The binder covered a largely helical surface of its target, a calcium-binding protein from Actinomycetes, where acidic side chains lay among small and hydrophobic ones. The sequence used may represent a single domain.

Target sequence: MTSLSDAELDALVEQAIVDAYDEREQHAAFHALLEEHLIMPFQTSVLGVQVTVTKIDTSPGGEIVGICTRGKHRQAIGILSLPLPTPRPVGAEWIDAYRHWAC

The binder was a 120-residue nanobody (VHH), which at first could not be placed on the target with confidence.

Starting sequence: QLQLVETGGGLVKPGGSLRLSCVVSGFTVSSYRMAWVRQAPGKELEWVSDINEVIGTIYYADSVKGRFTISTDNAKNTLYLQMSSLKPEDTAVYYCARVRPRPGYYEYYWGQGTQVTVSS

Predicted complex (target, then binder):
């Protein structure tokens, strides 16, 4: 799993939050970038169960979540907790930037 | 082992000039947002200028705009602050820093600082 360097991730974070001054605005900036650039739907496996990530949303606490489906079942899972498939969905570098900023 | 070492401070008369240097080891200066921050005696830290060559930005505090110039020499892995038209209120310890944005704040990795004194 090849990842971006710390410098590349810092640069993405700087781009994401350029006009976002407080933490709430910064979360909203990452949400908007993921909504724009992360190509969905994509499939991944959670604890051995294949699910489809259909869109992103924001939890009441401000966390970015993926809306995951399997048949008629639907669940919100933190986007940083979702394993990513191989190959990674287009735009996954913005998940990496969000993780780098938040963690 | 990250290290930032500031030099070039000293005593200078009003109207004079100094160039501060920050020699960096352990990371590449052009790959990160780098800043100069100063602290005058008895005062809080004051952001002076920053440069981020990855995204191509340079910013200055209003109090130094037009008088100070931030730059890098990537061959020497060194950050500079060229100061001109110095005033007594520029007297401070000047710190070089690597800056990392975090949720709602900036994380700084500091050098040791160099003293600049502007006095008759």
């Amino acid at each position: 799993m090849t990842s971006l360097s710390d410098a590349e991730l810092d640069a993405l974070v700087e781009q994401a939050i350029v006009d976002a001054y407080d933490e709430r605005e910064q979360h909203a900036a990452f949400h908007a970038l993921l909504e724009e650039h992360l190509i969905m739907p994509f499939q991944t496996s959670v604890l051995g169960v294949q699910v489809t990530v259909t869109k992103i949303d924001t939890s009441p606490g401000g966390e970015i979540v993926g809306i995951c489906t399997r048949g008629k079942h639907r669940q919100a899972i933190g986007i940083l907790s979702l394993p990513l498939p191989t190959p990674r969905p287009v735009g996954a570098e913005w998940i990496d930037a969000y993780r780098h900023w938040a963690c | 082992q990250l290290q930032l070492v500031e030099t070039g401070g000293g005593l200078v008369k009003p109207g004079g000039s100094l160039r501060l240097s920050c020699v960096v080891s352990g990371f590449t200066v052009s790959s990160y947002r780098m800043a100069w921050v100063r602290q005058a005696p008895g005062k809080e830290l004051e952001w002076v200028s920053d440069i981020n060559e990855v995204i191509g930005t340079i910013y200055y505090a209003d109090s130094v705009k037009g008088r100070f110039t931030i730059s890098t020499d990537n061959a020497k892995n060194t950050l500079y602050l060229q100061m001109s038209s110095l005033k007594p209120e520029d007297t401070a310890v000047y710190y070089c820093a690597r800056v990392r944005p975090r949720p709602g704040y900036y994380e700084y990795y500091w050098g040791q600082g160099t003293q600049v004194t502007v006095s008759s």

All structures and binding outcomes described here were computed, and none was measured. Residues are numbered sequentially along each chain, without an antibody numbering scheme. Each round changed the parent sequence, meaning the best binder so far, which was replaced only where stated.

## Round 1

Per the model, P101L, Y106R and Y108L together probably enhanced recognition of the target. A defined pose emerged, with binder Leu101 in CDR3 resting against target Glu14 and Ile17, whose aliphatic carbons plausibly suited a leucine. Binder Arg106 and Leu108 made no stable contact. No single change could be credited, and all three entered the parent sequence.

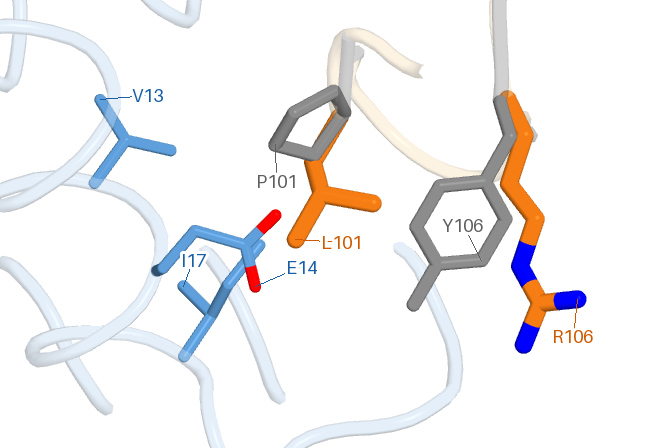
P101L and Y106R with target Val13, Glu14 and Ile17, showing old side chains in gray, new ones in orange and target residues in blue. Throughout, dashed lines are the polar contacts of just the one model drawn; the text counts only contacts that most of the models share.

## Round 2

E53L, I55V and R106Y gave a binder predicted to be far poorer than the parent sequence. No reliable pose remained. Binder Ile55 had only grazed target Glu14, and the other two positions had lacked steady contacts, so the contacts did not explain the loss.

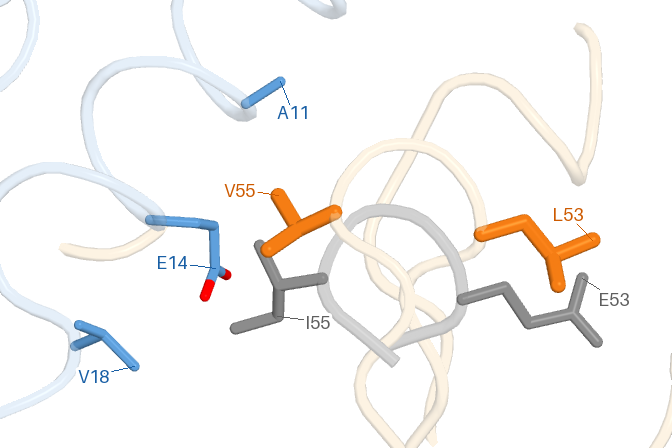
I55V and E53L with target Ala11, Glu14 and Val18.

## Round 3

Computed affinity following I55V and R106Y turned out far lower. The pose was again lost, so the previous failure had not required E53L. Removing binder Arg106 may have weakened long-range attraction to the acidic target, although that change was not isolated.

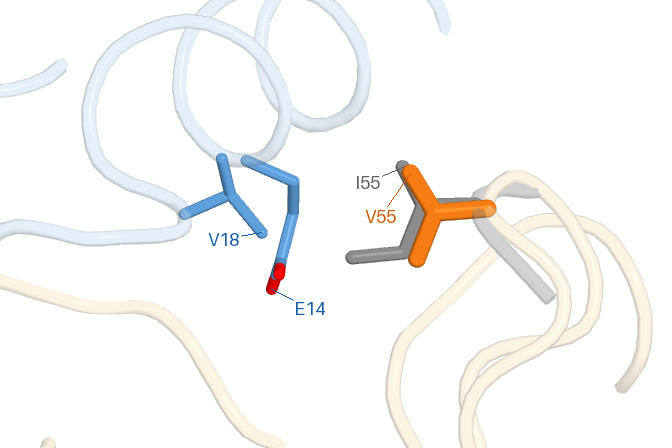
I55V overlaid on the parent pose, with target Glu14 and Val18.

## Round 4

Engineered into the parent sequence, E53Q and L101P loosened predicted binding. Binder position 53 still lacked a steady contact, and Pro101 met target Glu14 and Ile17 as leucine had. Binder Ile55 and Pro103 gained packing against target Val18 and Ala102, respectively, but binder Gly104 lost its backbone hydrogen bond to target Gln26. Proline's constrained backbone may have shifted CDR3.

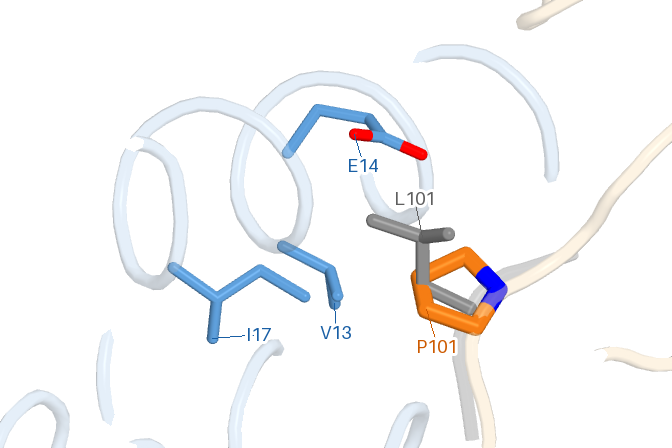
L101P with target Val13, Glu14 and Ile17.

## Round 5

Next came N52F, P103T and G104D, which were expected to worsen binding sharply. The variant had no dependable pose. In the parent, binder Asn52 had brushed target Glu14, Pro103 had lain against target Glu23 and Trp101, and Gly104 had bonded to target Gln26. Crowding by phenylalanine, loss of the proline ring or repulsion of aspartate could each have contributed.

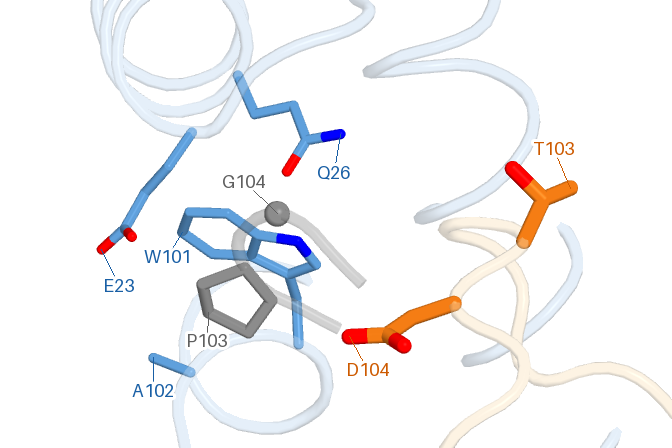
P103T and G104D overlaid on the parent pose, with target Glu23, Gln26, Trp101 and Ala102.

## Round 6

According to the model, E53L, I55V and L108Y probably impaired recognition. Binder Val55 lightly touched target Gln15 as well as Glu14, and positions 53 and 108 still had no stable partner, leaving the decline unexplained. Because a pose survived with valine, R106Y became the likelier cause of the collapses in rounds 2 and 3.

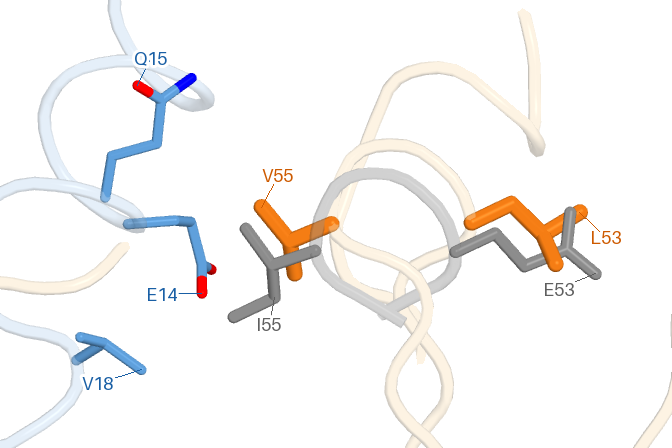
I55V and E53L with target Glu14, Gln15 and Val18.

## Round 7

With R33Y, E53D and P103R, the nanobody was predicted to be a much poorer binder. It could no longer be placed reliably. Tyrosine could not reproduce the salt bridge from binder Arg33 to target Glu14, and a flexible arginine replaced the proline that had fitted against target Glu23 and Trp101. Either loss may have mattered.

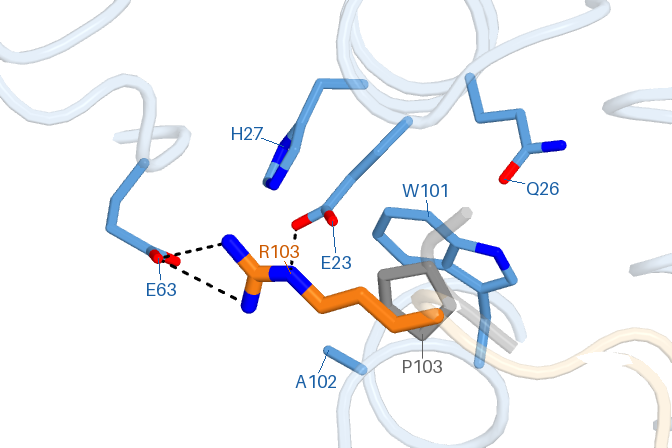
P103R with target Glu23, Gln26, His27, Glu63, Trp101 and Ala102.

## Round 8

Modelled affinity after Y32W and L101G was far lower. Binder Tyr32 had packed against target Ala7 and Asp10, and Leu101 against target Glu14 and Ile17, but the variant found no clear pose. Tryptophan may have been too bulky, while glycine removed a packing side chain and perhaps made CDR3 too flexible.

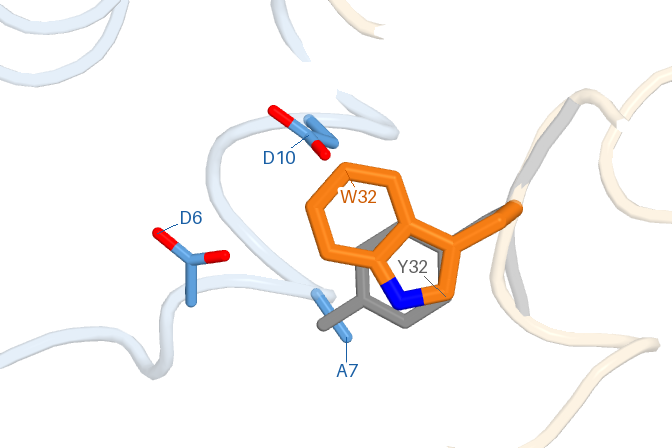
Y32W overlaid on the parent pose, with target Asp6, Ala7 and Asp10.

## Round 9

Introduced into the parent sequence, R33Y, I55N and P103V greatly loosened predicted binding. The pose became uncertain. As in round 7, the binder gave up both its salt bridge to target Glu14 and the proline beside target Trp101, so their separate importance remained unknown, as did the effect of a polar residue at binder position 55.

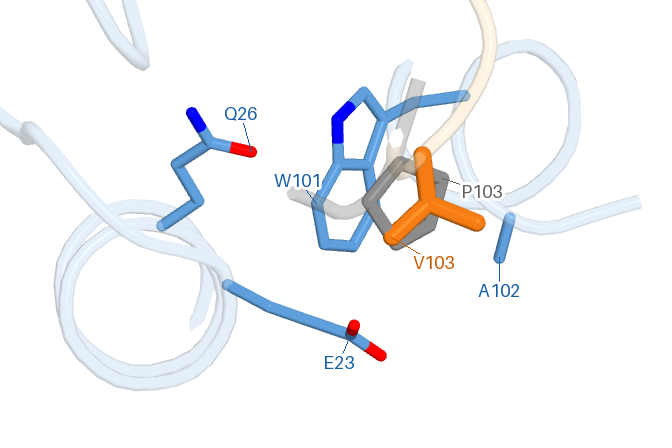
P103V with target Glu23, Gln26, Trp101 and Ala102.

## Round 10

The next change, E53L alone, tended to improve computed binding. Neither glutamate nor leucine at this CDR2 position touched the target steadily, but binder Tyr32 gained a hydrogen bond to target Asp6. The benefit was presumably indirect, perhaps from removing a negative charge near an acidic surface. Leu53 joined the parent sequence.

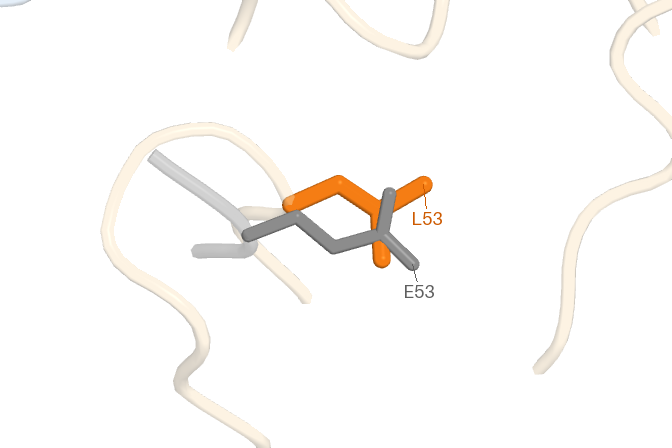
E53L, with no target residue near enough to be drawn.

## Round 11

Per the model, R33D and G104L probably impaired recognition severely. No trustworthy pose was found. Aspartate put a like charge where binder Arg33 had paired with target Glu14, and leucine may have crowded the site where the backbone of binder Gly104 had bonded to target Gln26.

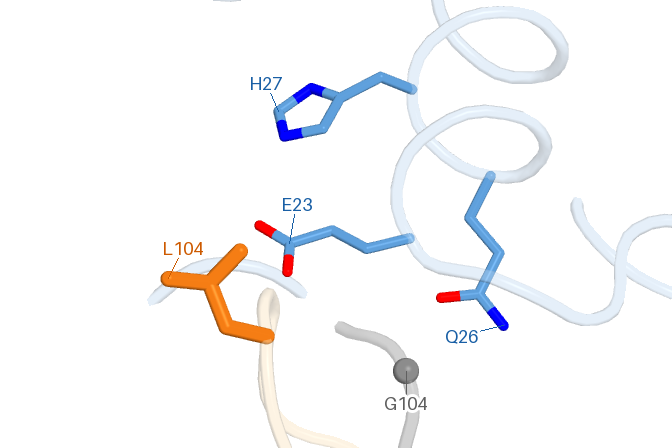
G104L overlaid on the parent pose, with target Glu23, Gln26 and His27.

## Round 12

Y32W and R100W yielded a binder expected to be far poorer than its parent. Binder Tyr32 had hydrogen-bonded to target Asp6 and the Ala7 backbone, and binder Arg100 to the backbone of target His100 and Cys103. The pose was lost, possibly because the bulky tryptophans could not reproduce these polar contacts.

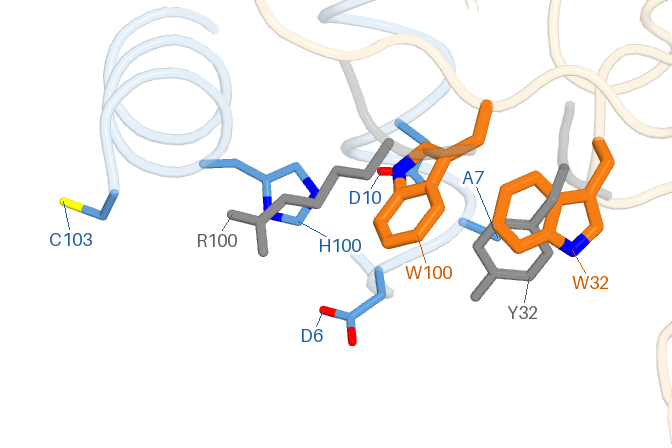
Y32W and R100W with target Asp6, Ala7, Asp10, His100 and Cys103.

## Round 13

Predicted affinity following Y32N and R33K proved much lower. The binder had no settled position. Asparagine lacked the ring that had rested on target Ala7 and Asp10, and lysine, although still positive, may have paired with target Glu14 less well than arginine did. The two effects were not separated.

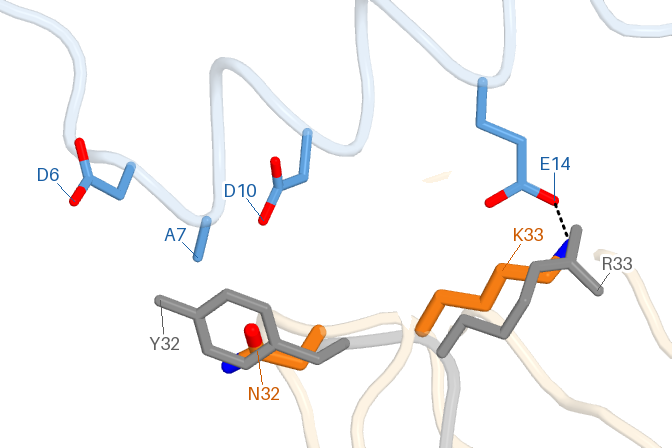
Y32N and R33K with target Asp6, Ala7, Asp10 and Glu14.

## Round 14

Built into the parent sequence, N52S and I55V tightened predicted binding. Binder Ser52 hydrogen-bonded to target Glu14, which asparagine had only skimmed, and Val55 extended the packing from target Glu14 to Gln15 and Val18. Binder Arg33 and Val54 gained packing against target Glu14 and Ala11, respectively, while binder Arg102 lost a hydrogen bond to the target Cys103 backbone.

The smaller side chains may have let CDR2 settle closer to the helix. Since I55V had also appeared in poorer variants, any benefit from it may have depended on Ser52. Both changes were carried forward.

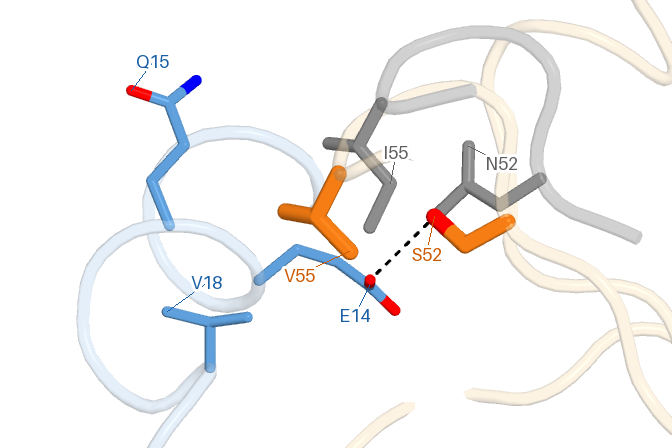
I55V and N52S with target Glu14, Gln15 and Val18.

## Round 15

Then came V55I and G104N, which worsened modelled binding greatly. No convincing pose remained. Isoleucine may have disturbed the packing against target Glu14, Gln15 and Val18, but earlier parents had tolerated it. Suspicion therefore fell more on replacing binder Gly104, whose backbone bond to target Gln26 may have required a small, flexible residue.

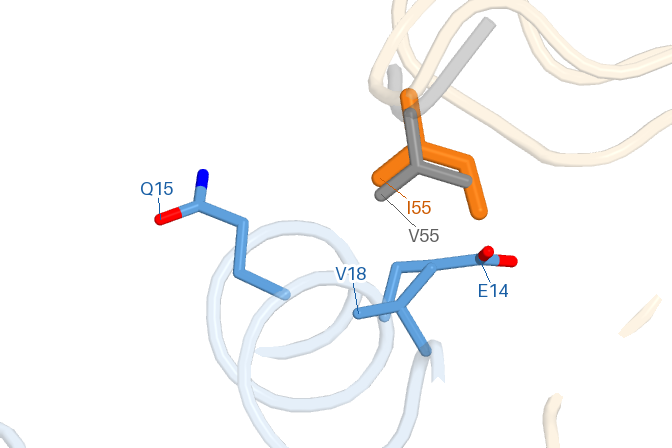
V55I with target Glu14, Gln15 and Val18.

## Round 16

In the model, Y32R, V54I and R102S probably impaired recognition by a wide margin. The pose did not hold. The binder lost the tyrosine beside target Asp6, Ala7 and Asp10, gained bulk against target Ala11, and gave up Arg102, which had hydrogen-bonded to the backbone of target Trp101 and Ala102. Any of these could have been responsible.

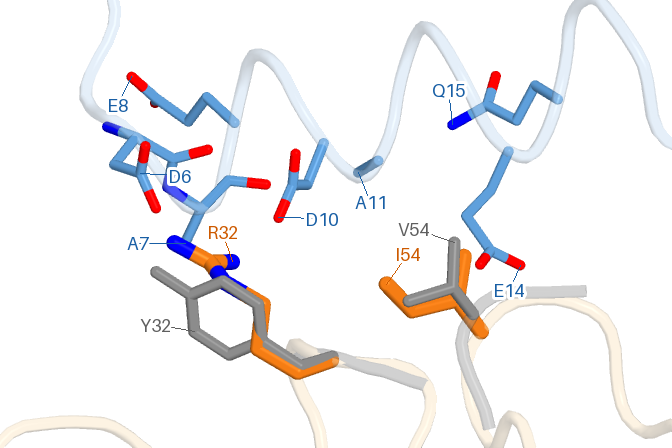
Y32R and V54I overlaid on the parent pose, with target residues including Asp6, Ala7, Asp10 and Ala11.

## Round 17

S52D, V99W and R100L made the nanobody a far poorer predicted binder. Its placement became unreliable. Aspartate probably repelled target Glu14, to which serine had bonded, and leucine had no side-chain donor to replace the bond from binder Arg100 to the target His100 backbone. Binder Val99 had made no steady contact, so its role was unclear.

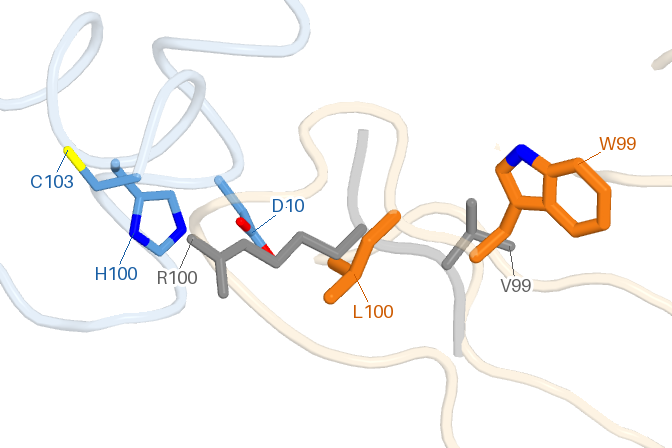
R100L and V99W overlaid on the parent pose, with target Asp10, His100 and Cys103.

## Round 18

Computed affinity after S52N, V55L and L101P turned out far lower. All three positions had contacted target Glu14, and no clear pose survived. Binder Asn52 and Pro101 had together allowed a pose in round 4, suggesting that leucine fitted poorly at position 55 or that several smaller penalties added up.

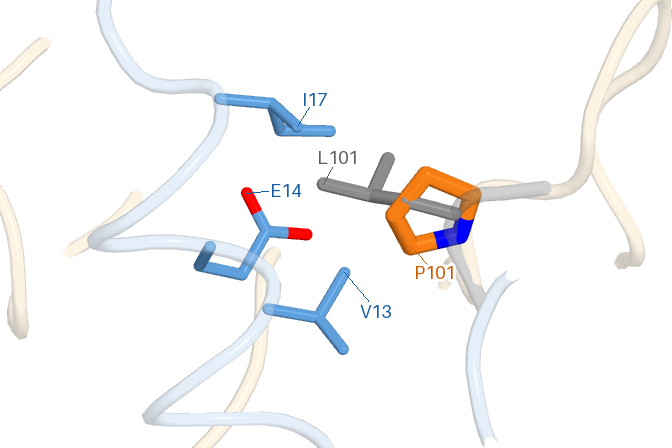
L101P with target Val13, Glu14 and Ile17.

## Round 19

Engineered alone into the parent sequence, V55K greatly loosened predicted binding. Binder Val55 had nestled against target Glu14, Gln15 and Val18, whereas the lysine variant could not be positioned with confidence. Despite the nearby acid, this site appeared to favor compact hydrophobic packing over a long, charged side chain.

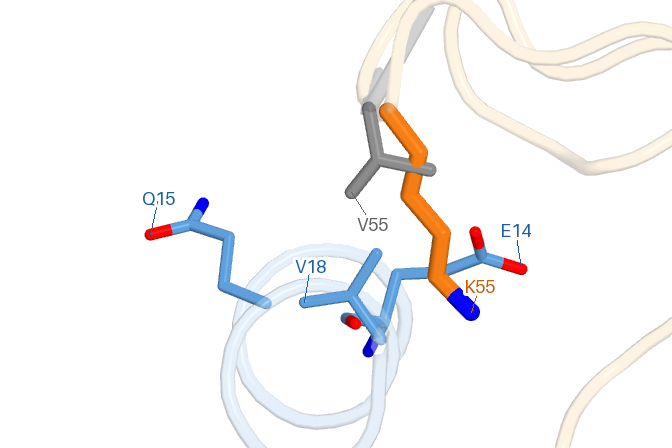
V55K overlaid on the parent pose, with target Glu14, Gln15 and Val18.

## The final design and the preferences of the target

The best design came from round 14 and carried N52S, E53L, I55V, P101L, Y106R and Y108L. It was predicted to bind far better than the starting nanobody, and its interface was modelled with moderate confidence.

Final sequence: QLQLVETGGGLVKPGGSLRLSCVVSGFTVSSYRMAWVRQAPGKELEWVSDISLVVGTIYYADSVKGRFTISTDNAKNTLYLQMSSLKPEDTAVYYCARVRLRPGYRELYWGQGTQVTVSS

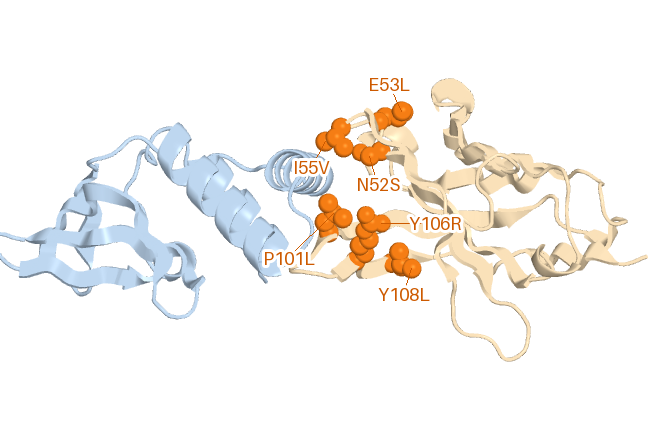
The final complex, with the target in pale blue, the binder in pale orange and side chains that differ from the start as orange spheres.

Along the target's first helix, the predictions favored specific partners for the acidic residues. Binder Tyr32 and Arg98 engaged target Asp6, while binder Arg33 and Ser52 supplied a salt bridge and a hydrogen bond to target Glu14. Aliphatic side chains filled in around them: binder Val54 against target Ala11, Val55 against target Glu14, Gln15 and Val18, and Leu101 against target Glu14 and Ile17.

Elsewhere in CDR3, the predictions favored binder Arg100 and Arg102 bonding to the target's C-terminal backbone, Pro103 against target Glu23, Trp101 and Ala102, and Gly104 beside target Gln26. Away from direct contact, they favored leucine over glutamate at binder position 53 and, less certainly, arginine at 106.

They disfavored lysine at binder position 55, new acidic residues at the interface, and replacement of binder Tyr32, Arg33, Arg100, Pro103 or Gly104. Only E53L and V55K were examined alone, so the other preferences remained inferences from combined changes and modelled contacts.